Designing a minibinder for a plant dihydroneopterin aldolase

The target is 7,8-dihydroneopterin aldolase from green plants, an enzyme of folate biosynthesis. The site combines a short helical stretch rich in charged residues, neighboring strands, and loops carrying histidine and small hydrophobic side chains.

Target sequence: MEDIEIMKGDKLILRGLRFHGFHGVKKEERTLGQKFVVDVDAWMDLRKAGKTDLLADTISYTAIYRIVKEIMEGPPHNLLESVAELIASTTLTKYPQISAVRVKVGKPHVAVEGSLDYLGIEILRHRSVDAPNC

The starting binder is a helical protein of 81 residues: GSETYEKFRRVARSILRRLGVEVDEAEFDRQFNLVEEHLEPTPDTAWLAFQNLVWLAEDYDGDPDEALAEVKDEFIERVSQ

Modelled complex:
């Protein structure tokens, strides 16, 4: 299974990205919004940038942050799964150098029954080698 | 009714004061006006508005996540009667 090789490789790391967003199915979520926290790992070879010290040889984490920000602050989604999927697929589509993306999206203060401190999802998506040319 | 919405504001102010969370009055009004204009007066809608005030507070010296966890049960109880 290729997941072990990907998880061992070089990656860009973004942790604790915070946004006020309106994602959810509940009317109060759509009306008031709430805090979302996003983590992203983006696997790519960092060796060239490490040797050249040139921004052109890597992907700025600001570029990945902007993708996340546009989606999290953009049109609301019903499900966190949908939000995370869009973040991952957009990142892979925009940056061919990225071979895999892990996205964790959560709501640290959920208004649900019971004593729940965190609700979220985490997905891992790999670049498909047979992705359609069109 | 309007008495339930006013209770939400009173409970929110009481707990914000105890936490030491300084909230802009315009932001306080914005959150609770949205509740009053668009939402049913339930504990969940009150709690969500309150959460937003705490986590968006600019000058809060504590951890807003810990503060919210500490007061959640009390908040829900007081807005529920």
């Amino acid at each position: 299974m290729e997941d072990i090789e990907i998880m061992k490789g070089d990656k860009l790391i973004l942790r604790g990205l915070r946004f006020h967003g309106f994602h959810g199915v509940k009317k109060e979520e759509r009306t008031l919004g709430q805090k979302f926290v996003v983590d992203v790992d983006a696997w790519m070879d960092l060796r060239k940038a490490g040797k050249t010290d040139l921004l052109a040889d890597t992907i700025s984490y600001t570029a990945i942050y902007r993708i996340v920000k546009e989606i999290m602050e953009g049109p609301p989604h019903n499900l966190l799964e949908s939000v995370a999927e869009l973040i991952a697929s957009t990142t892979l589509t925009k940056y061919p150098q990225i071979s895999a993306v892990r996205v964790k999206v959560g709501k640290p203060h959920v208004a649900v029954e019971g004593s729940l401190d965190y609700l979220g999802i985490e997905i891992l998506r790999h670049r498909s080698v047979d992705a359609p040319n069109c | 009714g309007s008495e339930t919405y006013e209770k939400f504001r009173r409970v929110a102010r009481s707990i914000l004061r105890r936490l030491g969370v300084e909230v802009d009055e315009a932001e306080f009004d914005r959150q609770f006006n949205l509740v009053e204009e668009h939402l049913e007066p339930t504990p969940d809608t009150a709690w969500l508005a309150f959460q937003n005030l705490v986590w968006l507070a600019e000058d809060y010296d504590g951890d807003p996540d810990e503060a919210l966890a500490e007061v959640k049960d009390e908040f829900i109880e007081r807005v529920s009667q």

Structures and outcomes here are computed rather than measured, so every verdict on binding is a prediction based on a modeled interface score.

At the start, binder L34, V35 and L39 gather around target L32. The binder's third helix sets W47 against target A111 and W55 against F19, H20 and K35, while its fourth helix reaches the loop around target H109. Each step mutates the reference, meaning the best design so far, and is compared with it.

Step 1. Q: What happens with L to N at position 39, Q to N at position 51 and L to S at position 56? A: The variant is inferior by the score, and the starting design remains the reference. Binder L39, in a loop, lies against target K27, E28, T31 and L32, whereas asparagine keeps only E28, hydrogen bonding to its backbone. The shorter N51 loses the hydrogen bond to target H109, and S56 no longer reaches target H20. Binder D65 also loses its salt bridge with target K35. Reduced nonpolar contact may be the cost, but the three mutations cannot be judged separately.

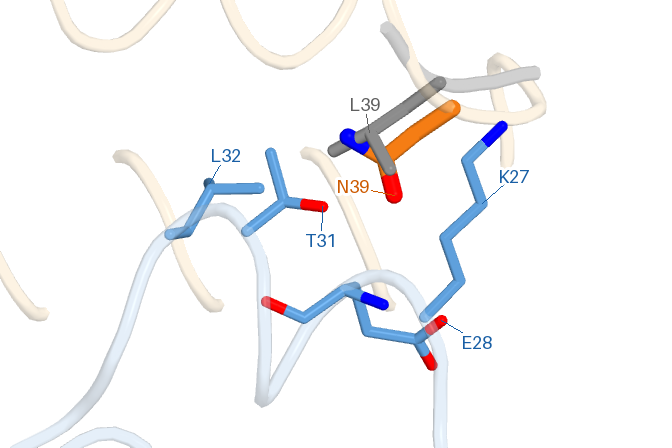
L to N at position 39 is shown with the old side chain in gray, the new one in orange, and target K27, E28, T31 and L32 in blue. Throughout, dashed lines are the polar contacts of just the one model drawn; the discussion ignores those that don't recur across predictions.

Step 2. Q: How does the binder fare with D to E at position 44, N to D at position 52 and D to Q at position 65? A: The calculation strongly disfavors it and finds no reliable placement on the target. In the reference, binder N52 hydrogen bonds to the backbone of target L32 and G33, D65 pairs with target K35, and D44 only grazes target A111. Aspartate lacks asparagine's hydrogen bond donor, and glutamine cannot form a salt bridge. Either loss could matter.

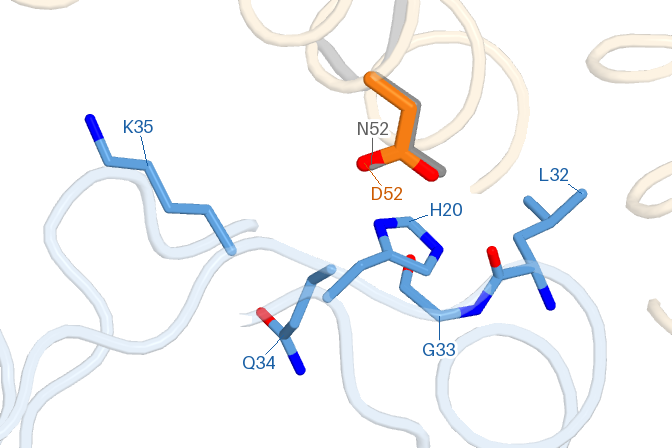
N to D at position 52 is shown near target H20, L32 and G33, with the variant laid onto the earlier design's pose.

Step 3. Q: What does W to F at position 47 do? A: By the score, the result is far inferior. Binder W47 rests against target A111, but phenylalanine finds no lasting partner, and binder Q51 loses its hydrogen bond to the backbone of target H109. The larger tryptophan ring probably reaches this loop and helps hold the third helix against it.

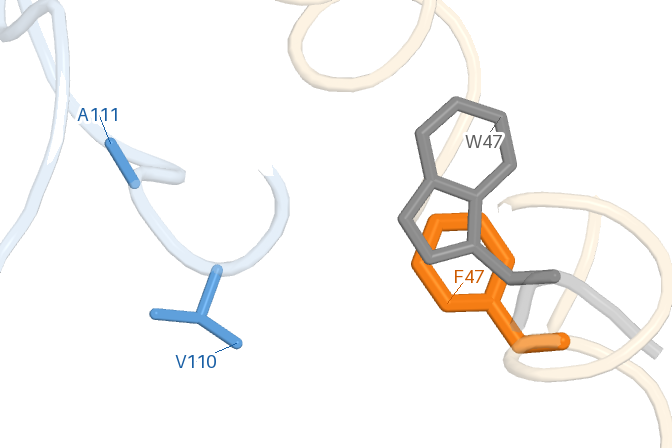
W to F at position 47 is shown beside target V110 and A111.

Step 4. Q: What follows from H to D at position 38, in the second helix? A: This mutation is disfavored by the calculation. The backbone hydrogen bond with target K27 survives, but contacts shift elsewhere. Binder W47 moves from target A111 to V112, binder K72 lets go of the target V110 backbone, and binder D44 comes near the similarly charged target E113. An added negative charge near the acidic target helix may disturb the fit, though the local contacts do not show why.

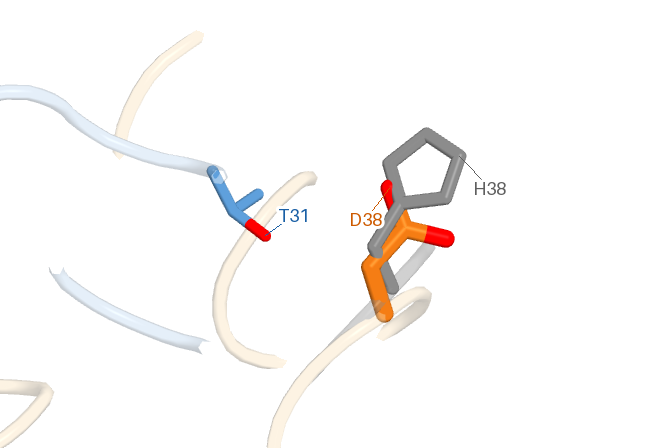
H to D at position 38 is shown next to target T31.

Step 5. Q: What is the effect of A to R at position 69, in the fourth helix? A: The variant is superior by the score and becomes the reference, so R69 is carried forward. Alanine has no persistent contact with the target, and arginine only brushes target H109. The clearer gains lie elsewhere: binder D44 forms a salt bridge with target K26, binder L48 meets target A111, and binder Q51 hydrogen bonds to the target K35 backbone. The benefit may therefore come indirectly, from a small change in how the binder sits.

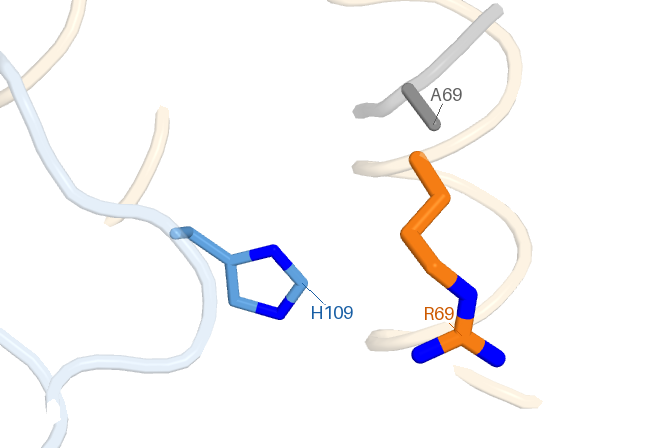
A to R at position 69 is shown near target H109.

Step 6. Q: How does L to P at position 39 turn out? A: It is heavily disfavored. Of the leucine's partners on the target helix, proline retains only K27. Its neighbors suffer too, as binder L34 leaves target T31, V35 leaves target L32, and H38 loses its backbone hydrogen bond with target K27. Proline has less reach and constrains the backbone, which likely loosens this whole corner of the interface.

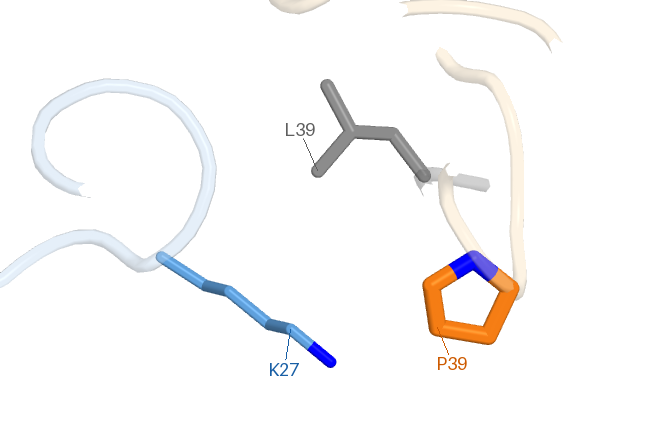
L to P at position 39 is shown by target K27, with the old binder laid onto the new pose.

Step 7. Q: What comes of H to N at position 38, Q to A at position 51 and L to I at position 53? A: The calculation favors this combination, and all three mutations join R69 in the reference. Binder N38 keeps the backbone bond with target K27 and adds contact with T31. Binder A51 gives up glutamine's hydrogen bonds but still touches target H109, which binder W55 now reaches as well. Position 53 stays off the interface, and the salt bridge from binder D44 to target K26 disappears. A small residue at 51 may let the helix settle closer to the target, although no mutation can take the credit alone.

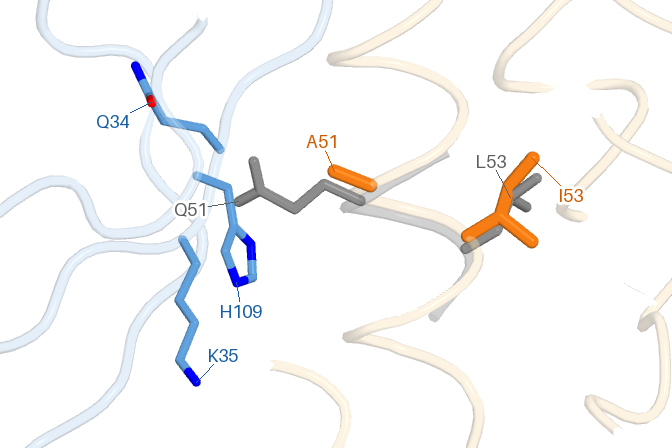
Q to A at position 51 and L to I at position 53 are shown with target Q34, K35 and H109.

Step 8. Q: What if L to P at position 39 is combined with D to E at position 44 and W to F at position 47? A: The design is far inferior by the score. Binder P39 loses hold of the target helix, and neighboring N38 detaches as well. In the reference, binder W47 lies against target A111 and hydrogen bonds to the H109 backbone, whereas phenylalanine, with no ring NH, merely skims H109. Binder E44 still touches target A111. The proline and phenylalanine are each costly alone, so they probably account for the drop.

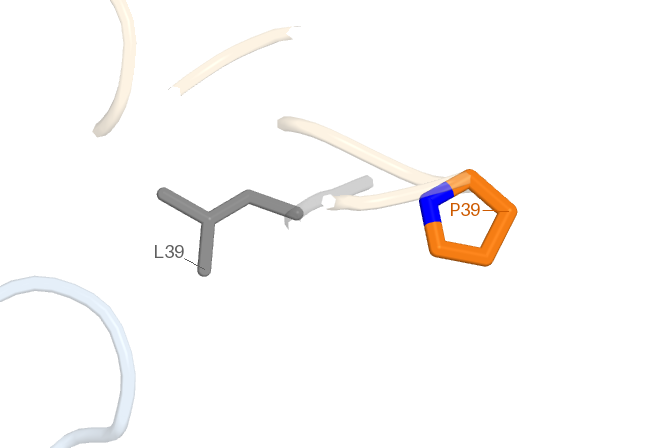
L to P at position 39 is shown with the old binder laid onto the new pose and no target residue close enough to draw.

Step 9. Q: What does A to R at position 51 bring? A: The calculation disfavors it by a wide margin. Arginine trades alanine's contact with target H109 for a hydrogen bond to the target G33 backbone. Meanwhile, binder W47 loses its bond to target H109, and binder D44 parts from target A111. The long, charged side chain seems to wedge the helix away from that loop.

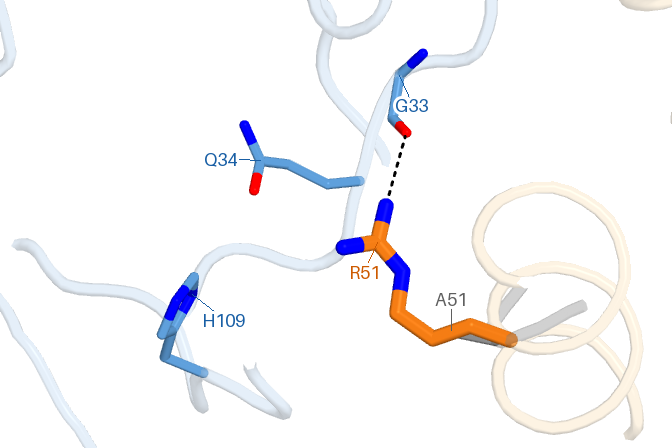
A to R at position 51 is shown among target G33, Q34 and H109.

Step 10. Q: What results from N to L at position 38, A to V at position 49 and N to D at position 52? A: The variant is far inferior by the score, and its position on the target is uncertain. In the reference, binder N38 meets target K27 and T31, and A49 sits just within reach of target L32. Aspartate at 52 is shared with step 2, which also lacks a dependable model. Suspicion thus falls on losing the amide that bonds to the target backbone at L32 and G33, though this mutation is not isolated.

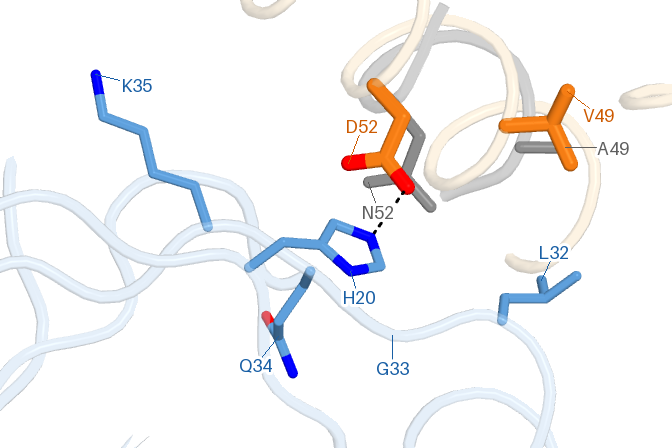
N to D at position 52 and A to V at position 49 are shown near target H20, L32 and G33.

Step 11. Q: How does K to R at position 72 compare? A: It is about level by the score, and the reference keeps lysine. Binder K72 hydrogen bonds to the backbone of target V110, while arginine bonds to that of G114. Both are long, positive donors, so one loop contact apparently substitutes for the other.

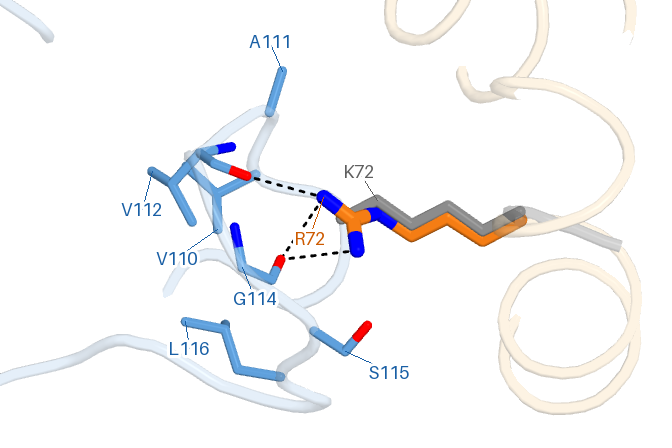
K to R at position 72 is shown along the target loop that includes V110 and G114.

Step 12. Q: What about N to L at position 38, L to Q at position 48 and R to L at position 69? A: The calculation shows no clear preference, so the reference stands. Binder L38 preserves the contacts with target K27 and T31, which makes it a less likely culprit in step 10. Binder L48 lies against target E28 and E29, whereas Q48 turns to L32. At binder position 69, contact moves from target D117 to S115 and L116. These positions appear adaptable, though gains and losses could be canceling.

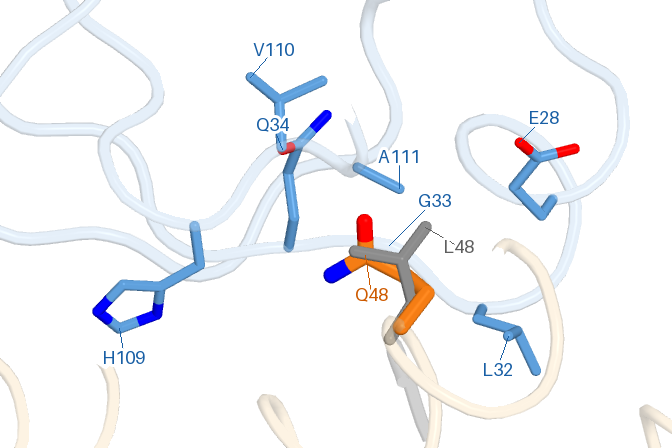
L to Q at position 48 is shown with nearby target residues including E28, L32 and A111.

Step 13. Q: What does L to Q at position 48 do by itself? A: The score is essentially unchanged, and leucine stays. Glutamine again shifts from target E28 and E29 to L32. Binder W55 gains a hydrogen bond to target H20, and binder R69 a salt bridge with target D117, without net benefit. Position 48 seems to accept a polar side chain of similar size, and the other two mutations of step 12 appear roughly neutral as a pair.

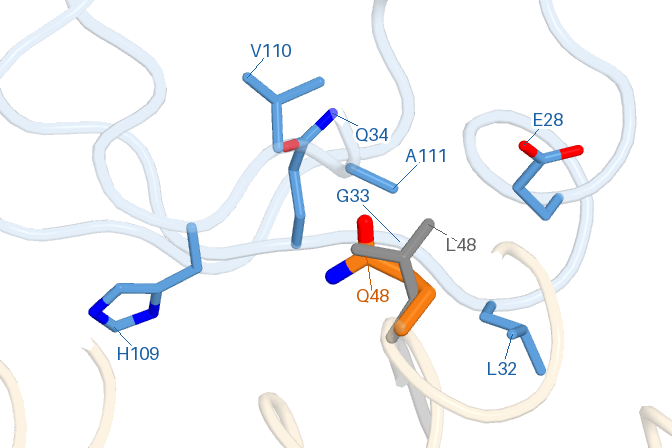
L to Q at position 48 is shown amid target E28, L32, Q34 and H109.

Step 14. Q: How do L to V at position 39, T to V at position 45 and A to F at position 51 perform? A: Together they are strongly disfavored. Binder V39 keeps target K27 and E28 but no longer reaches T31 and L32, while V45 firms up a faint contact with E28. Binder F51 spreads across target K35, P108 and H109, yet binder D44 and W47 both leave target A111. A shortened residue at 39 and bulk at 51 are both plausible causes, echoing earlier steps.

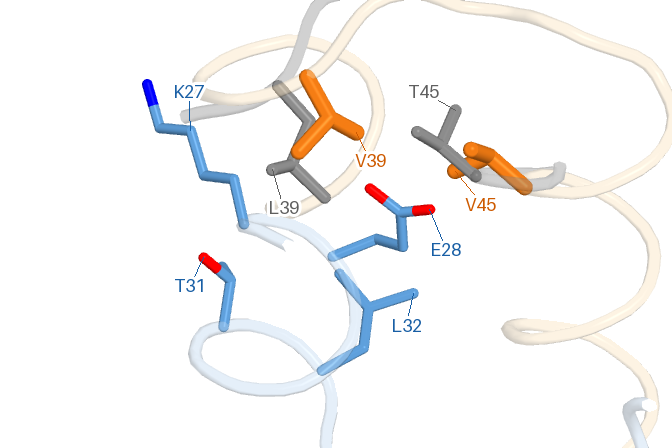
L to V at position 39 and T to V at position 45 are shown with target K27, E28, T31 and L32.

Step 15. Q: What happens with N to R at position 52, L to K at position 68 and D to N at position 73? A: This design is far inferior by the score, and no trustworthy complex emerges. In the reference, binder N52 fits against target H20 and the L32 and G33 backbone, L68 lies against target H109, and D73 just grazes target S115. Arginine may be too large for the first spot, and lysine may suit the second poorly, but there are no reliable new contacts to tell which.

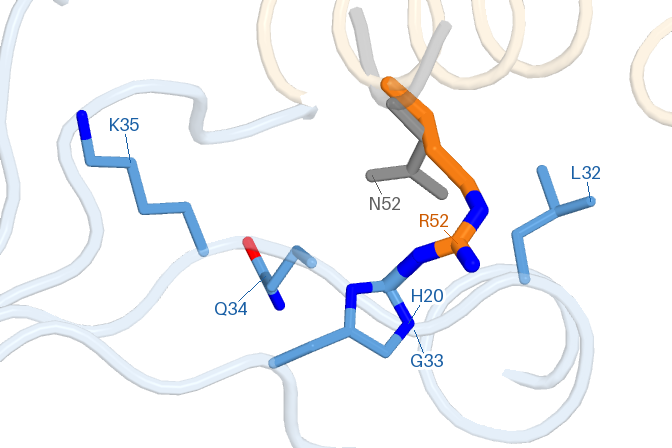
N to R at position 52 is shown near target H20, L32 and G33.

Step 16. Q: What is the effect of D to R at position 65? A: The calculation sharply disfavors it. Binder D65 forms a salt bridge with target K35 and a hydrogen bond with H109. Arginine has a backbone hydrogen bond with H109, but forfeits the salt bridge and brings positive charge close to target R18. Binder W55 also comes away from target F19 and H20. This basic patch appears to need an acidic partner.

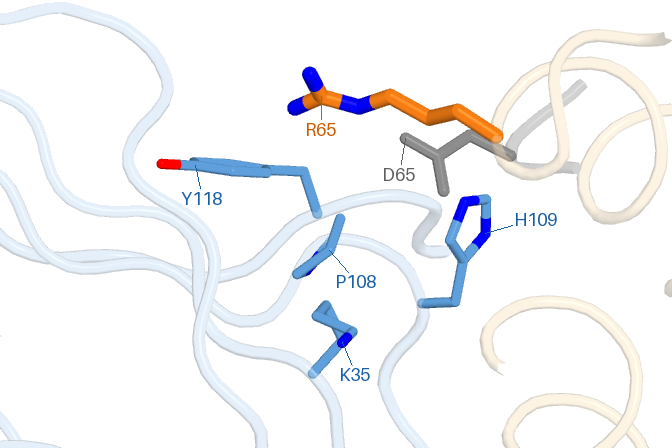
D to R at position 65 is shown with target K35, P108, H109 and Y118.

The best design overall is the one from step 7, far superior to the start by the score and with a confidently predicted interface. It carries H to N at position 38, Q to A at position 51, L to I at position 53 and A to R at position 69.

Final sequence: GSETYEKFRRVARSILRRLGVEVDEAEFDRQFNLVEENLEPTPDTAWLAFANIVWLAEDYDGDPDEALREVKDEFIERVSQ

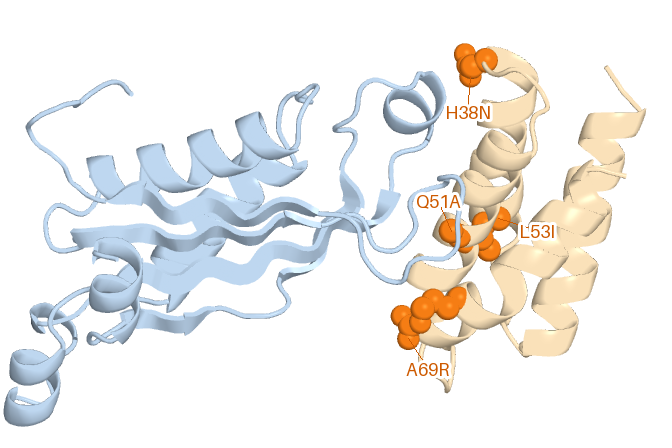
The whole final complex is shown with the target in pale blue, the binder in pale orange, and side chains that differ from the start as orange spheres.

What does this target want from a binder? The predictions favor leucine at binder position 39, supported by L34 and V35, to cover the target helix from K27 to L32. They favor tryptophan at 47 against target H109 and A111, and an acidic residue at 65 facing target K35. A small residue at 51 and asparagine at 52 also look preferable, though that evidence comes largely from combined mutations. Binder W55 and L68 complete the modeled contacts around target H20 and H109.

Arginine is favored over alanine at binder position 69, although leucine also appears tolerated in combination. Position 48 accepts leucine or glutamine, and 72 accepts lysine or arginine. The calculations argue against aspartate at 38, proline or a shorter side chain at 39, a smaller ring at 47, bulk at 51, a charged residue at 52 and positive charge at 65.